Mutating an antibody against a bacterial nucleotidyltransferase

The target is a nucleotidyltransferase family protein from Alphaproteobacteria. Its site spans helices, strands and loops, mixing charged side chains with nonpolar patches. The binder is an antibody Fv with a heavy chain (HC) and a light chain (LC).

Target sequence: MTRDEALRILKRHEGELRQRGVARAAVFGSVARDEARPGSDIDVMIEFRPDAVVSVWAYAGLKDLIQGYYAEPVDVVTRNGLNRHIRPAVEREALYAF

Starting design: VH: QVQLVQSGAEVKKPGSSVKVSCKASGGTLSNSAISWVRQAPGQGLEWMGWIIVYDGKTNYAQKFQGRVIITADESSNTAYMELNSLKSEDTAVYYCAKPKSSDSYYSSDSPFNGLEIWGQGTMVTVSS VL: DIVLTQTPLSLPVSLGDQASISCRSSQSFQSGNSSYYVHWYLQKPGQSPKLLIYKTKFRASGVPDRFSGSGSGTDFTLKISRVEAEDLGVYFCSQSSYSGTITFGAGTKLELK

In silico complex, binder last:
Amino acid sequence: MTRDEALRILKRHEGELRQRGVARAAVFGSVARDEARPGSDIDVMIEFRPDAVVSVWAYAGLKDLIQGYYAEPVDVVTRNGLNRHIRPAVEREALYAF
Amino acid sequence: QVQLVQSGAEVKKPGSSVKVSCKASGGTLSNSAISWVRQAPGQGLEWMGWIIVYDGKTNYAQKFQGRVIITADESSNTAYMELNSLKSEDTAVYYCAKPKSSDSYYSSDSPFNGLEIWGQGTMVTVSS
Amino acid sequence: DIVLTQTPLSLPVSLGDQASISCRSSQSFQSGNSSYYVHWYLQKPGQSPKLLIYKTKFRASGVPDRFSGSGSGTDFTLKISRVEAEDLGVYFCSQSSYSGTITFGAGTKLELK
């Protein structure tokens, strides 16, 4: 999976993701660095709108929805769910589809 | 790749406590979660709890709530599981396990992924 | 908590057979999907469990392609297309709840006839 293709797929689904309360969506990790290997997970970071109320069930459904966009395994995280020690580096490398 | 090495077998009396260690090598636990899973002789796997090492957040199975304490020491790269008020039913092999490594570097979702790296197990025998 | 029901509990096979193991979850998810949280393990006698399949269908590193996983909703399946001697042992499914608790199925023993 190339970096550009991963971003294009997320961008294509922007409307659906926004309807689910997502304000921003980005790719990070090895795909964003163009270092992905066969079997690498695609790392997707999302941010909800400040006024969005997202239950644990809705969040889990959203992960599954995003997994369905890709053939490769996908790891979905929120920005606030990132390890505080690595968050600045992830935020620098993240490439936003929207 | 990370390897997990656990402390040695222990024989305990009912009513006492045990603390099992799980030391990582070949990588850091700081960006990781660690689950503890036990297996009584001839029985299946039973999840006890996990810790997210970098923030100390834990989650325990209801069965063990109040008896289990899971901790981690980032400086020694070691996780611990302490089980109190031991009963004969607590006789089991205790495993530590780490979720798939690529997930472990980035996320509080880490405990939800498949447990990829397992320690060798620690036999704890509870008998009078 | 989730209850995972594995069937069968014992699966006698001849080498070269196809094997199929079922895992059913008591938890029904909104949008009908728990695939993200379902994993499979193999435990050989005297060994620690080994991850085989994660997120329902993805093979862990080093797992041969004769292993496949599928399922959605509450019903999940592990298949072995041609059983080899090294595949014998006990297979466990697991599922994480949305709150982060983990449940294992009771196990399925794959053994020679």
């Amino acid at each position: 999976m190339t970096r550009d293709e991963a971003l294009r797929i997320l961008k294509r689904h922007e409307g659906e993701l926004r309807q689910r309360g997502v304000a921003r969506a980005a790719v990070f990790g090895s795909v964003a660095r163009d270092e992905a290997r066969p079997g690498s997970d695609i790392d997707v970071m999302i941010e909800f709108r400040p006024d969005a109320v997202v239950s644990v069930w809705a969040y889990a459904g959203l992960k599954d929805l995003i997994q369905g966009y890709y053939a490769e395994p996908v790891d979905v995280v929120t920005r606030n769910g990132l390890n505080r020690h690595i968050r600045p580096a992830v935020e620098r490398e993240a490439l936003y589809a929207f | 790749q990370v390897q997990l090495v656990q402390s040695g077998a222990e024989v305990k009396k009912p009513g006492s406590s045990v603390k099992v260690s799980c030391k990582a090598s070949g990588g850091t636990l700081s960006n990781s979660a660690i689950s503890w899973v036990r297996q009584a002789p001839g029985q299946g796997l039973e999840w006890m709890g996990w810790i997210i090492v970098y923030d100390g957040k834990t989650n325990y199975a209801q069965k063990f709530q109040g008896r289990v304490i899971i901790t981690a020491d980032e400086s020694s790269n070691t996780a611990y599981m302490e089980l109190n008020s031991l009963k004969s039913e607590d006789t089991a092999v205790y495993y530590c396990a780490k979720p798939k490594s690529s997930d472990s570097y980035y996320s509080s979702d880490s405990p939800f992924n498949g447990l990829e790296i397992w320690g060798q197990g620690t036999m704890v025998t509870v008998s009078s | 908590d989730i209850v995972l029901t594995q069937t069968p509990l014992s699966l006698p096979v001849s080498l070269g057979d196809q094997a199929s193991i079922s895992c059913r979850s008591s938890q029904s998810f909104q949008s009908g999907n728990s695939s993200y949280y379902v994993h499979w393990y193999l435990q050989k006698p005297g060994q620690s469990p080994k991850l085989l399949i994660y997120k329902t269908k993805f093979r862990a590193s080093g797992v041969p392609d004769r292993f496949s996983g599928s399922g959605s909703g509450t019903d999940f399946t592990l298949k072995i297309s041609r059983v080899e001697a090294e595949d014998l042992g006990v297979y466990f499914c697991s599922q994480s709840s949305y709150s982060g608790t983990i449940t294992f199925g009771a196990g399925t023993k794959l053994e020679l006839k």

All structures and binding outcomes here are computed, not measured. Numbering is sequential along each chain, and residues without HC or LC belong to the target. Each round mutates the working design, the best so far.

1. Will the target be bound less tightly after LC Y to S at position 36 and LC K to V at position 55? Yes, far less tightly, the model predicts, and no reliable pose emerges. LC Y36 had rested against K63 and hydrogen-bonded to the V76 backbone, while LC K55 bonded to the V74 backbone and paired with D75. Neither replacement offers that chemistry at the same reach.

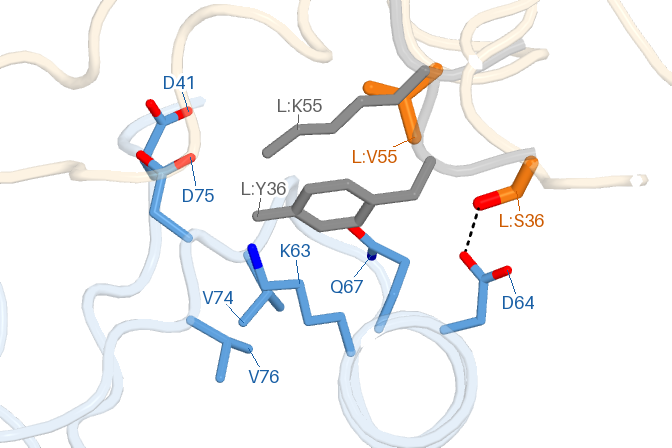
LC Y36S and K55V near K63, V74, D75 and V76, with old side chains gray, new ones orange and target residues blue. Dashes in these pictures mark polar contacts in a single prediction; the text goes by what most predictions agree on, which may be fewer bonds.

2. Is LC Y to F at position 36 likely to gain or lose affinity? It is predicted to lose a great deal, and its pose is uncertain. Phenylalanine keeps the ring but lacks the hydroxyl, which suggests that the bond to the V76 backbone is an anchor.

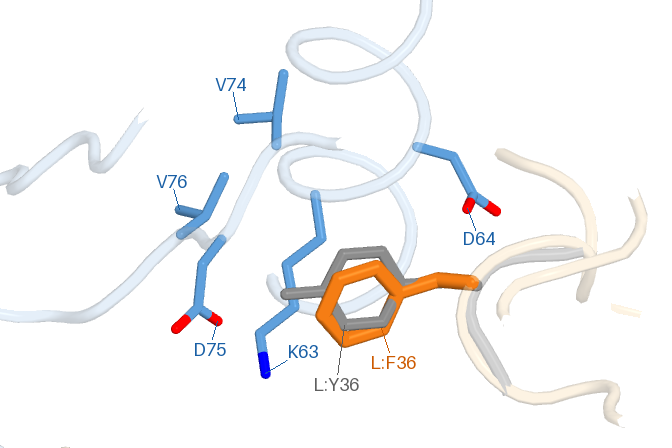
LC Y36F near K63 and V76.

3. Does HC D to R at position 109 leave affinity intact? No, predicted affinity drops steeply, with no trustworthy pose. The aspartate had hydrogen-bonded to Y59 and formed a salt bridge with K63. Arginine is longer and positive, so it may crowd the site and repel K63.

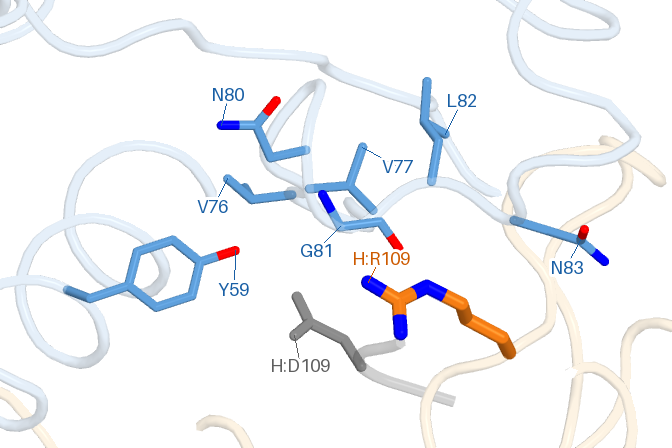
HC D109R near Y59 and V77, overlaid on the earlier design's pose.

4. How would affinity compare with HC D to I at position 103 and HC Y to S at position 105? It is predicted to be higher, and both mutations are kept. HC D103 only grazed D41, whereas isoleucine settles against F28, D43 and V90. HC 105 gives up a faint contact with I86, and HC S107 now meets L82. The added packing may help, though neither mutation is tested alone.

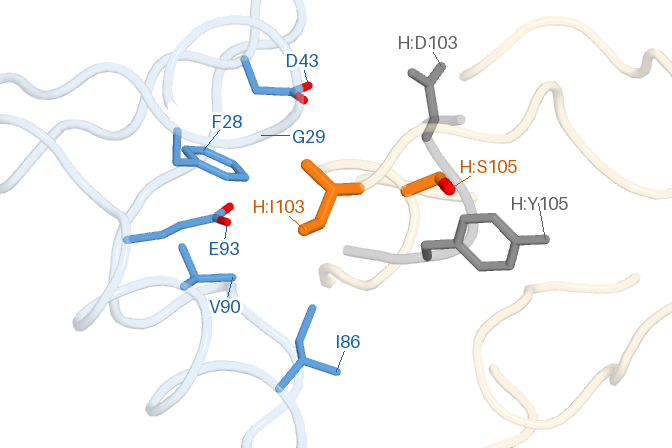
HC D103I and Y105S near F28, D43, I86 and V90, with the old binder overlaid on the new pose.

5. Do HC F to L at position 112 and LC Y to W at position 36 bring stronger binding? No, modelled binding weakens greatly. HC 112 loses a marginal contact with K63. Tryptophan lies against K63, Q67 and V74 but lacks the tyrosine's hydrogen bonds to the V74 and V76 backbone, a plausible cause.

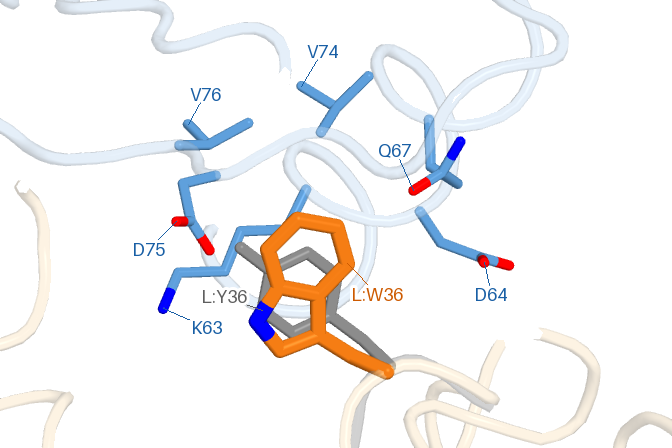
LC Y36W near K63, Q67, V74 and V76.

6. Will the target be held less tightly after HC I to D at position 103 and LC S to N at position 31? No, more tightly in the prediction, so both carry forward. The restored aspartate sits differently than at the start: it lies against F28 and G29, bonds to the S30 backbone and forms a salt bridge with R33. These gains may outweigh its closeness to negative D43. LC 31 loses contact with W57, and its share is unknown.

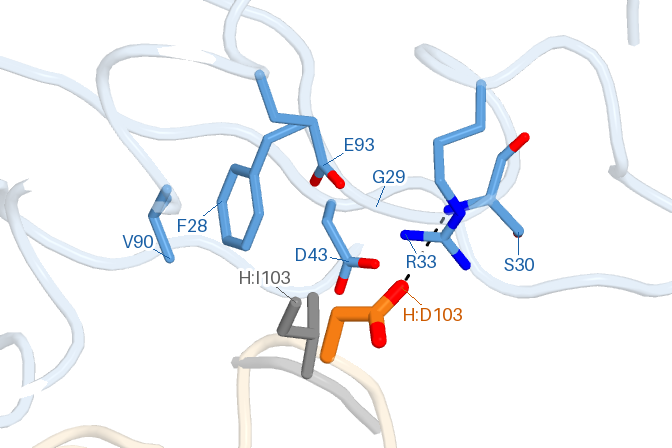
HC I103D near F28, G29, S30, R33 and D43.

7. Is LC Y to P at position 98 likely to gain or lose affinity? A gain is predicted, and proline joins the working design. Both residues touch V56, W57 and A60, so those contacts do not explain it. Proline may stiffen the loop while still suiting this nonpolar patch.

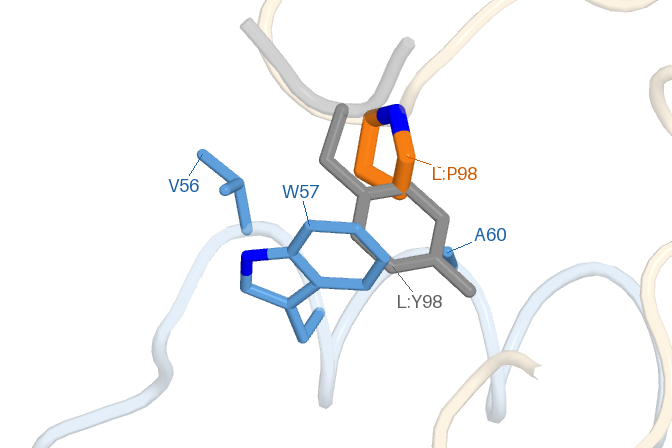
LC Y98P near V56, W57 and A60.

8. Does HC D to Y at position 109 leave affinity intact? No, computed affinity falls sharply. Contacts with Y59, K63 and V77 give way to a light brush with G81. The pose shifts and HC D103 leaves F28 and G29, suggesting that the ring is too bulky here.

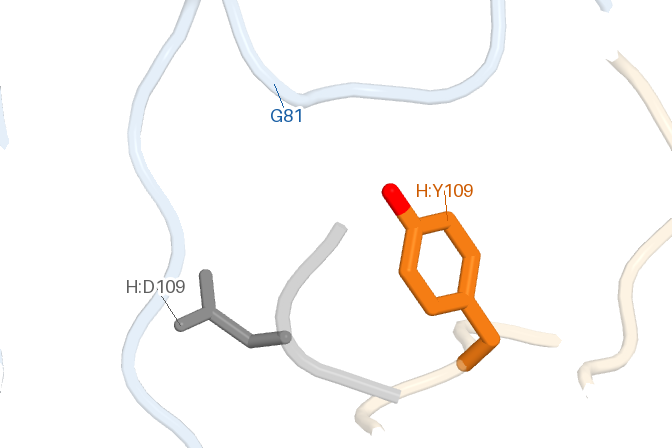
HC D109Y near G81, with the old binder overlaid on the new pose.

9. How would a version differing only by LC Y to W at position 36 compare? Its predicted affinity is much lower. Tryptophan spreads across K63, Q67 and V74 through V76, but the hydrogen bonds to the target's backbone vanish. Broader packing apparently cannot replace a well-placed hydroxyl.

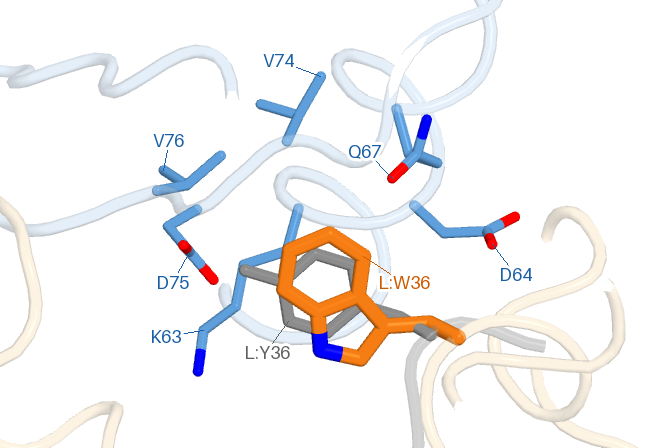
LC Y36W near K63, Q67 and V74 through V76.

10. Do HC S to N at position 104 and HC D to R at position 109 bring stronger binding? No, predicted binding is far weaker. HC S104 had hydrogen-bonded to D43 and touched D75, while HC D109 engaged Y59, K63 and V77. Neither replacement holds a lasting contact. Arginine was already costly alone, so the asparagine's effect is unclear.

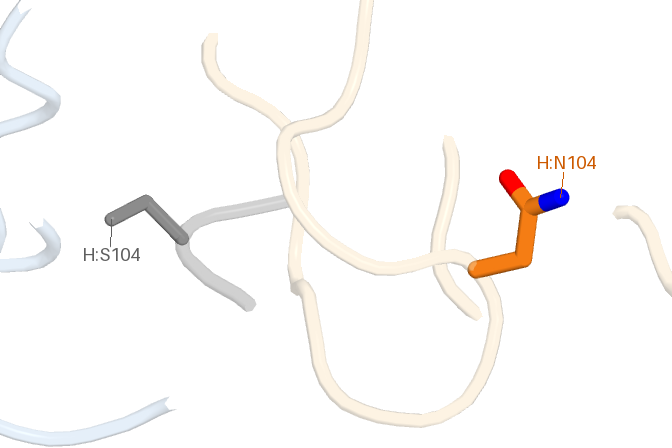
HC S104N, with the old binder overlaid on the new pose and no target residue near enough to draw.

11. Will the target be bound less tightly after HC D to W at position 109 and LC Y to E at position 36? Yes, much less tightly, as modelled. Tryptophan loses the aspartate's contacts. Glutamate gives up the tyrosine's packing and hydrogen bonds and brings a negative charge beside D64. Either change could account for the drop.

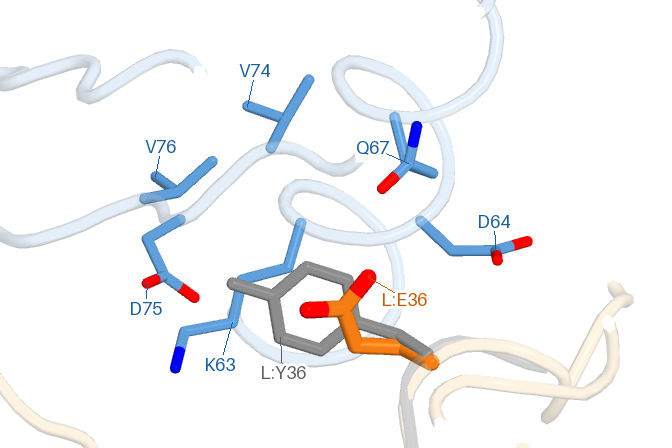
LC Y36E near K63, D64, V74 and V76.

12. Are LC K to L at position 55 and LC F to Y at position 58 likely to gain or lose affinity? A large loss is predicted, without a dependable pose. Leucine cannot reproduce the lysine's bonds to V74 and D75. LC F58 had lain against Q67, E72 and P73, and the added hydroxyl is not tested separately.

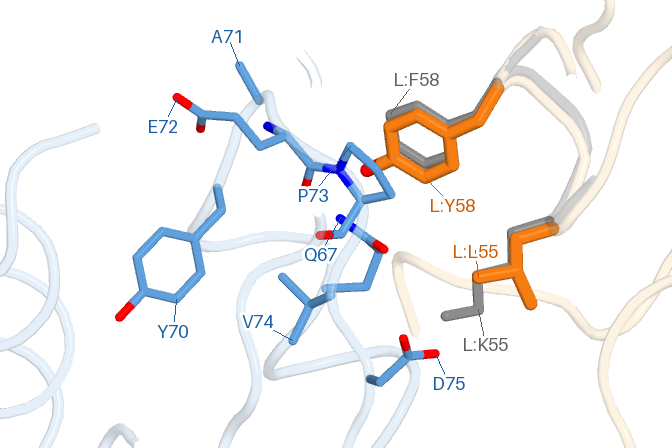
LC K55L and F58Y near Q67, P73, V74 and D75, overlaid on the earlier design's pose.

13. Do HC Y to I at position 54 and HC F to W at position 112 leave affinity intact? No, predicted affinity drops. Isoleucine keeps the contact with N83 and adds H85, while HC 112 loses its faint touch on K63. Elsewhere, HC D109 leaves V77 and LC Y37 loses its hydrogen bond to K63, so the cost may be indirect.

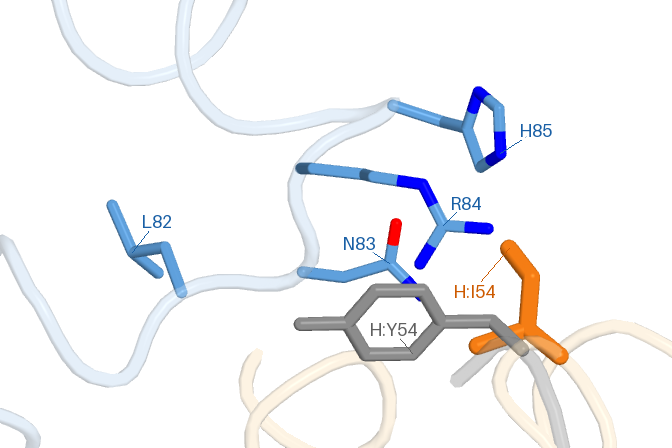
HC Y54I near N83 and H85.

14. How would affinity compare with HC S to T at position 108 and LC Y to F at position 37? It is computed to be higher, and both mutations stay. Threonine keeps the backbone hydrogen bond with G81 and adds packing there. Phenylalanine still rests on A60 and K63 without the tyrosine's hydrogen bond to K63, and HC F112 now lies against K63 too. Closer packing may explain the pair's gain.

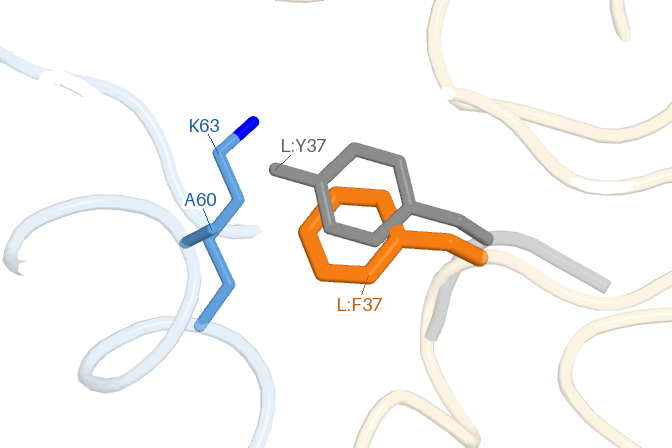
LC Y37F near A60 and K63.

15. Does HC N to W at position 113 bring stronger binding? No, modelled binding weakens. A hydrogen bond to D75 is traded for packing on D75 and V77, and HC F112 leaves K63. The charged D75 probably prefers a small polar partner here.

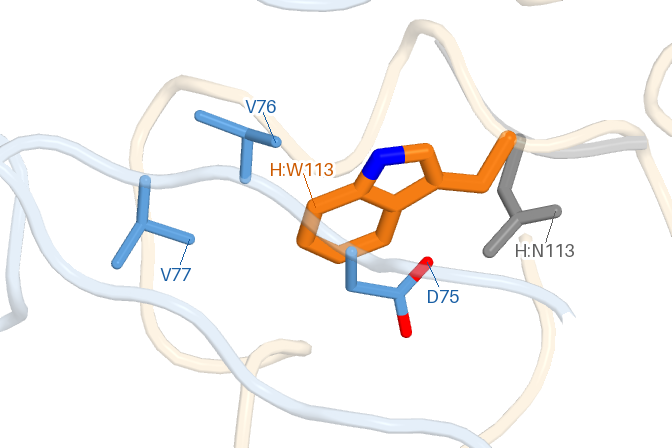
HC N113W near D75 and V77.

16. Will the target be held less tightly after HC D to S at position 109 and LC S to L at position 35? No, about equally tightly in the prediction, and the working design stands. Serine loses the contacts with Y59, K63 and V77, while LC 35 still bonds to D64 through its backbone. Unless leucine compensates, the earlier losses at HC 109 may owe more to bulk than to the missing salt bridge.

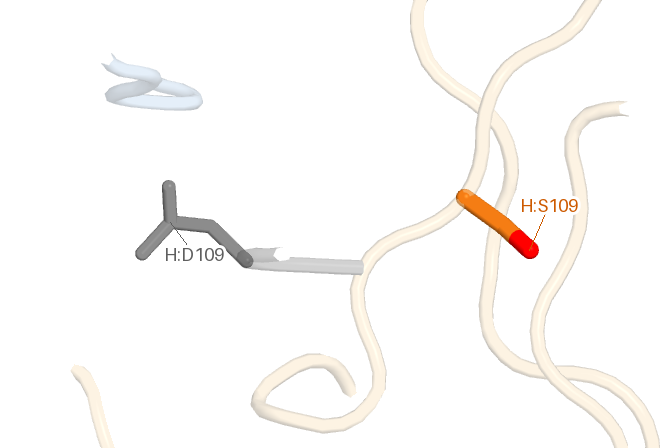
HC D109S, with the old binder overlaid on the new pose and no target residue near enough to draw.

17. Are LC F to L at position 29 and LC P to Y at position 98 likely to gain or lose affinity? They are predicted to lose heavily, leaving the pose unresolved. Both original residues touched W57 and A60, and the proline also met V56. Earlier designs docked with LC Y98, so losing the LC F29 ring may contribute, though this is not isolated.

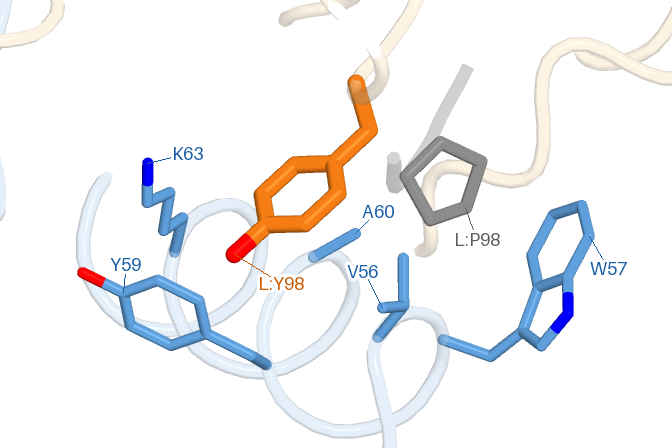
LC P98Y near V56, W57 and A60.

The best design comes from round 14. It carries HC Y105S and T108 in place of HC S108, with LC S31N, Y37F and Y98P, and is predicted to bind far better than the start.

Final design: VH: QVQLVQSGAEVKKPGSSVKVSCKASGGTLSNSAISWVRQAPGQGLEWMGWIIVYDGKTNYAQKFQGRVIITADESSNTAYMELNSLKSEDTAVYYCAKPKSSDSSYSTDSPFNGLEIWGQGTMVTVSS VL: DIVLTQTPLSLPVSLGDQASISCRSSQSFQNGNSSYFVHWYLQKPGQSPKLLIYKTKFRASGVPDRFSGSGSGTDFTLKISRVEAEDLGVYFCSQSSPSGTITFGAGTKLELK

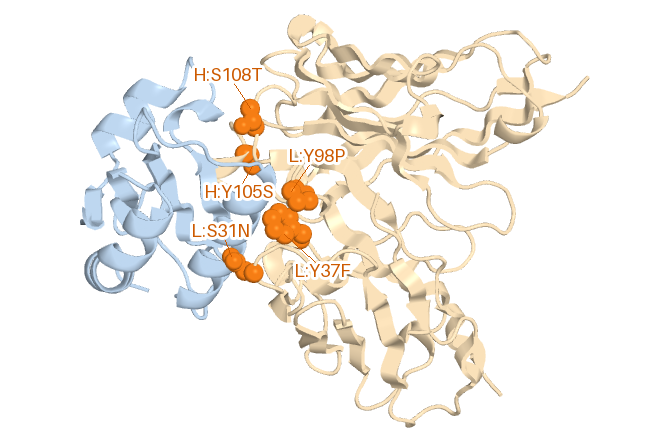
The final complex, with the target pale blue, the binder pale orange and side chains that differ from the start as orange spheres.

The predictions favor polar partners for the target's strand at V74 through V76: tyrosine at LC 36 for the V76 backbone, asparagine at HC 113 for D75, and probably lysine at LC 55 for V74 and D75. They favor nonpolar rings on the helix bearing V56, W57, A60 and K63, with proline at LC 98 and, on evidence from paired mutations, phenylalanine at LC 29 and LC 37.

The third HC binding loop appears to need compact residues at positions 103, 104, 108 and 109. In the best model, HC D103 meets R33, HC S104 meets D43, HC T108 meets G81, and HC D109 meets Y59 and K63. The predictions argue against large side chains at HC 109, tryptophan at HC 113, removing the LC K55 charge, and every tested replacement of LC Y36.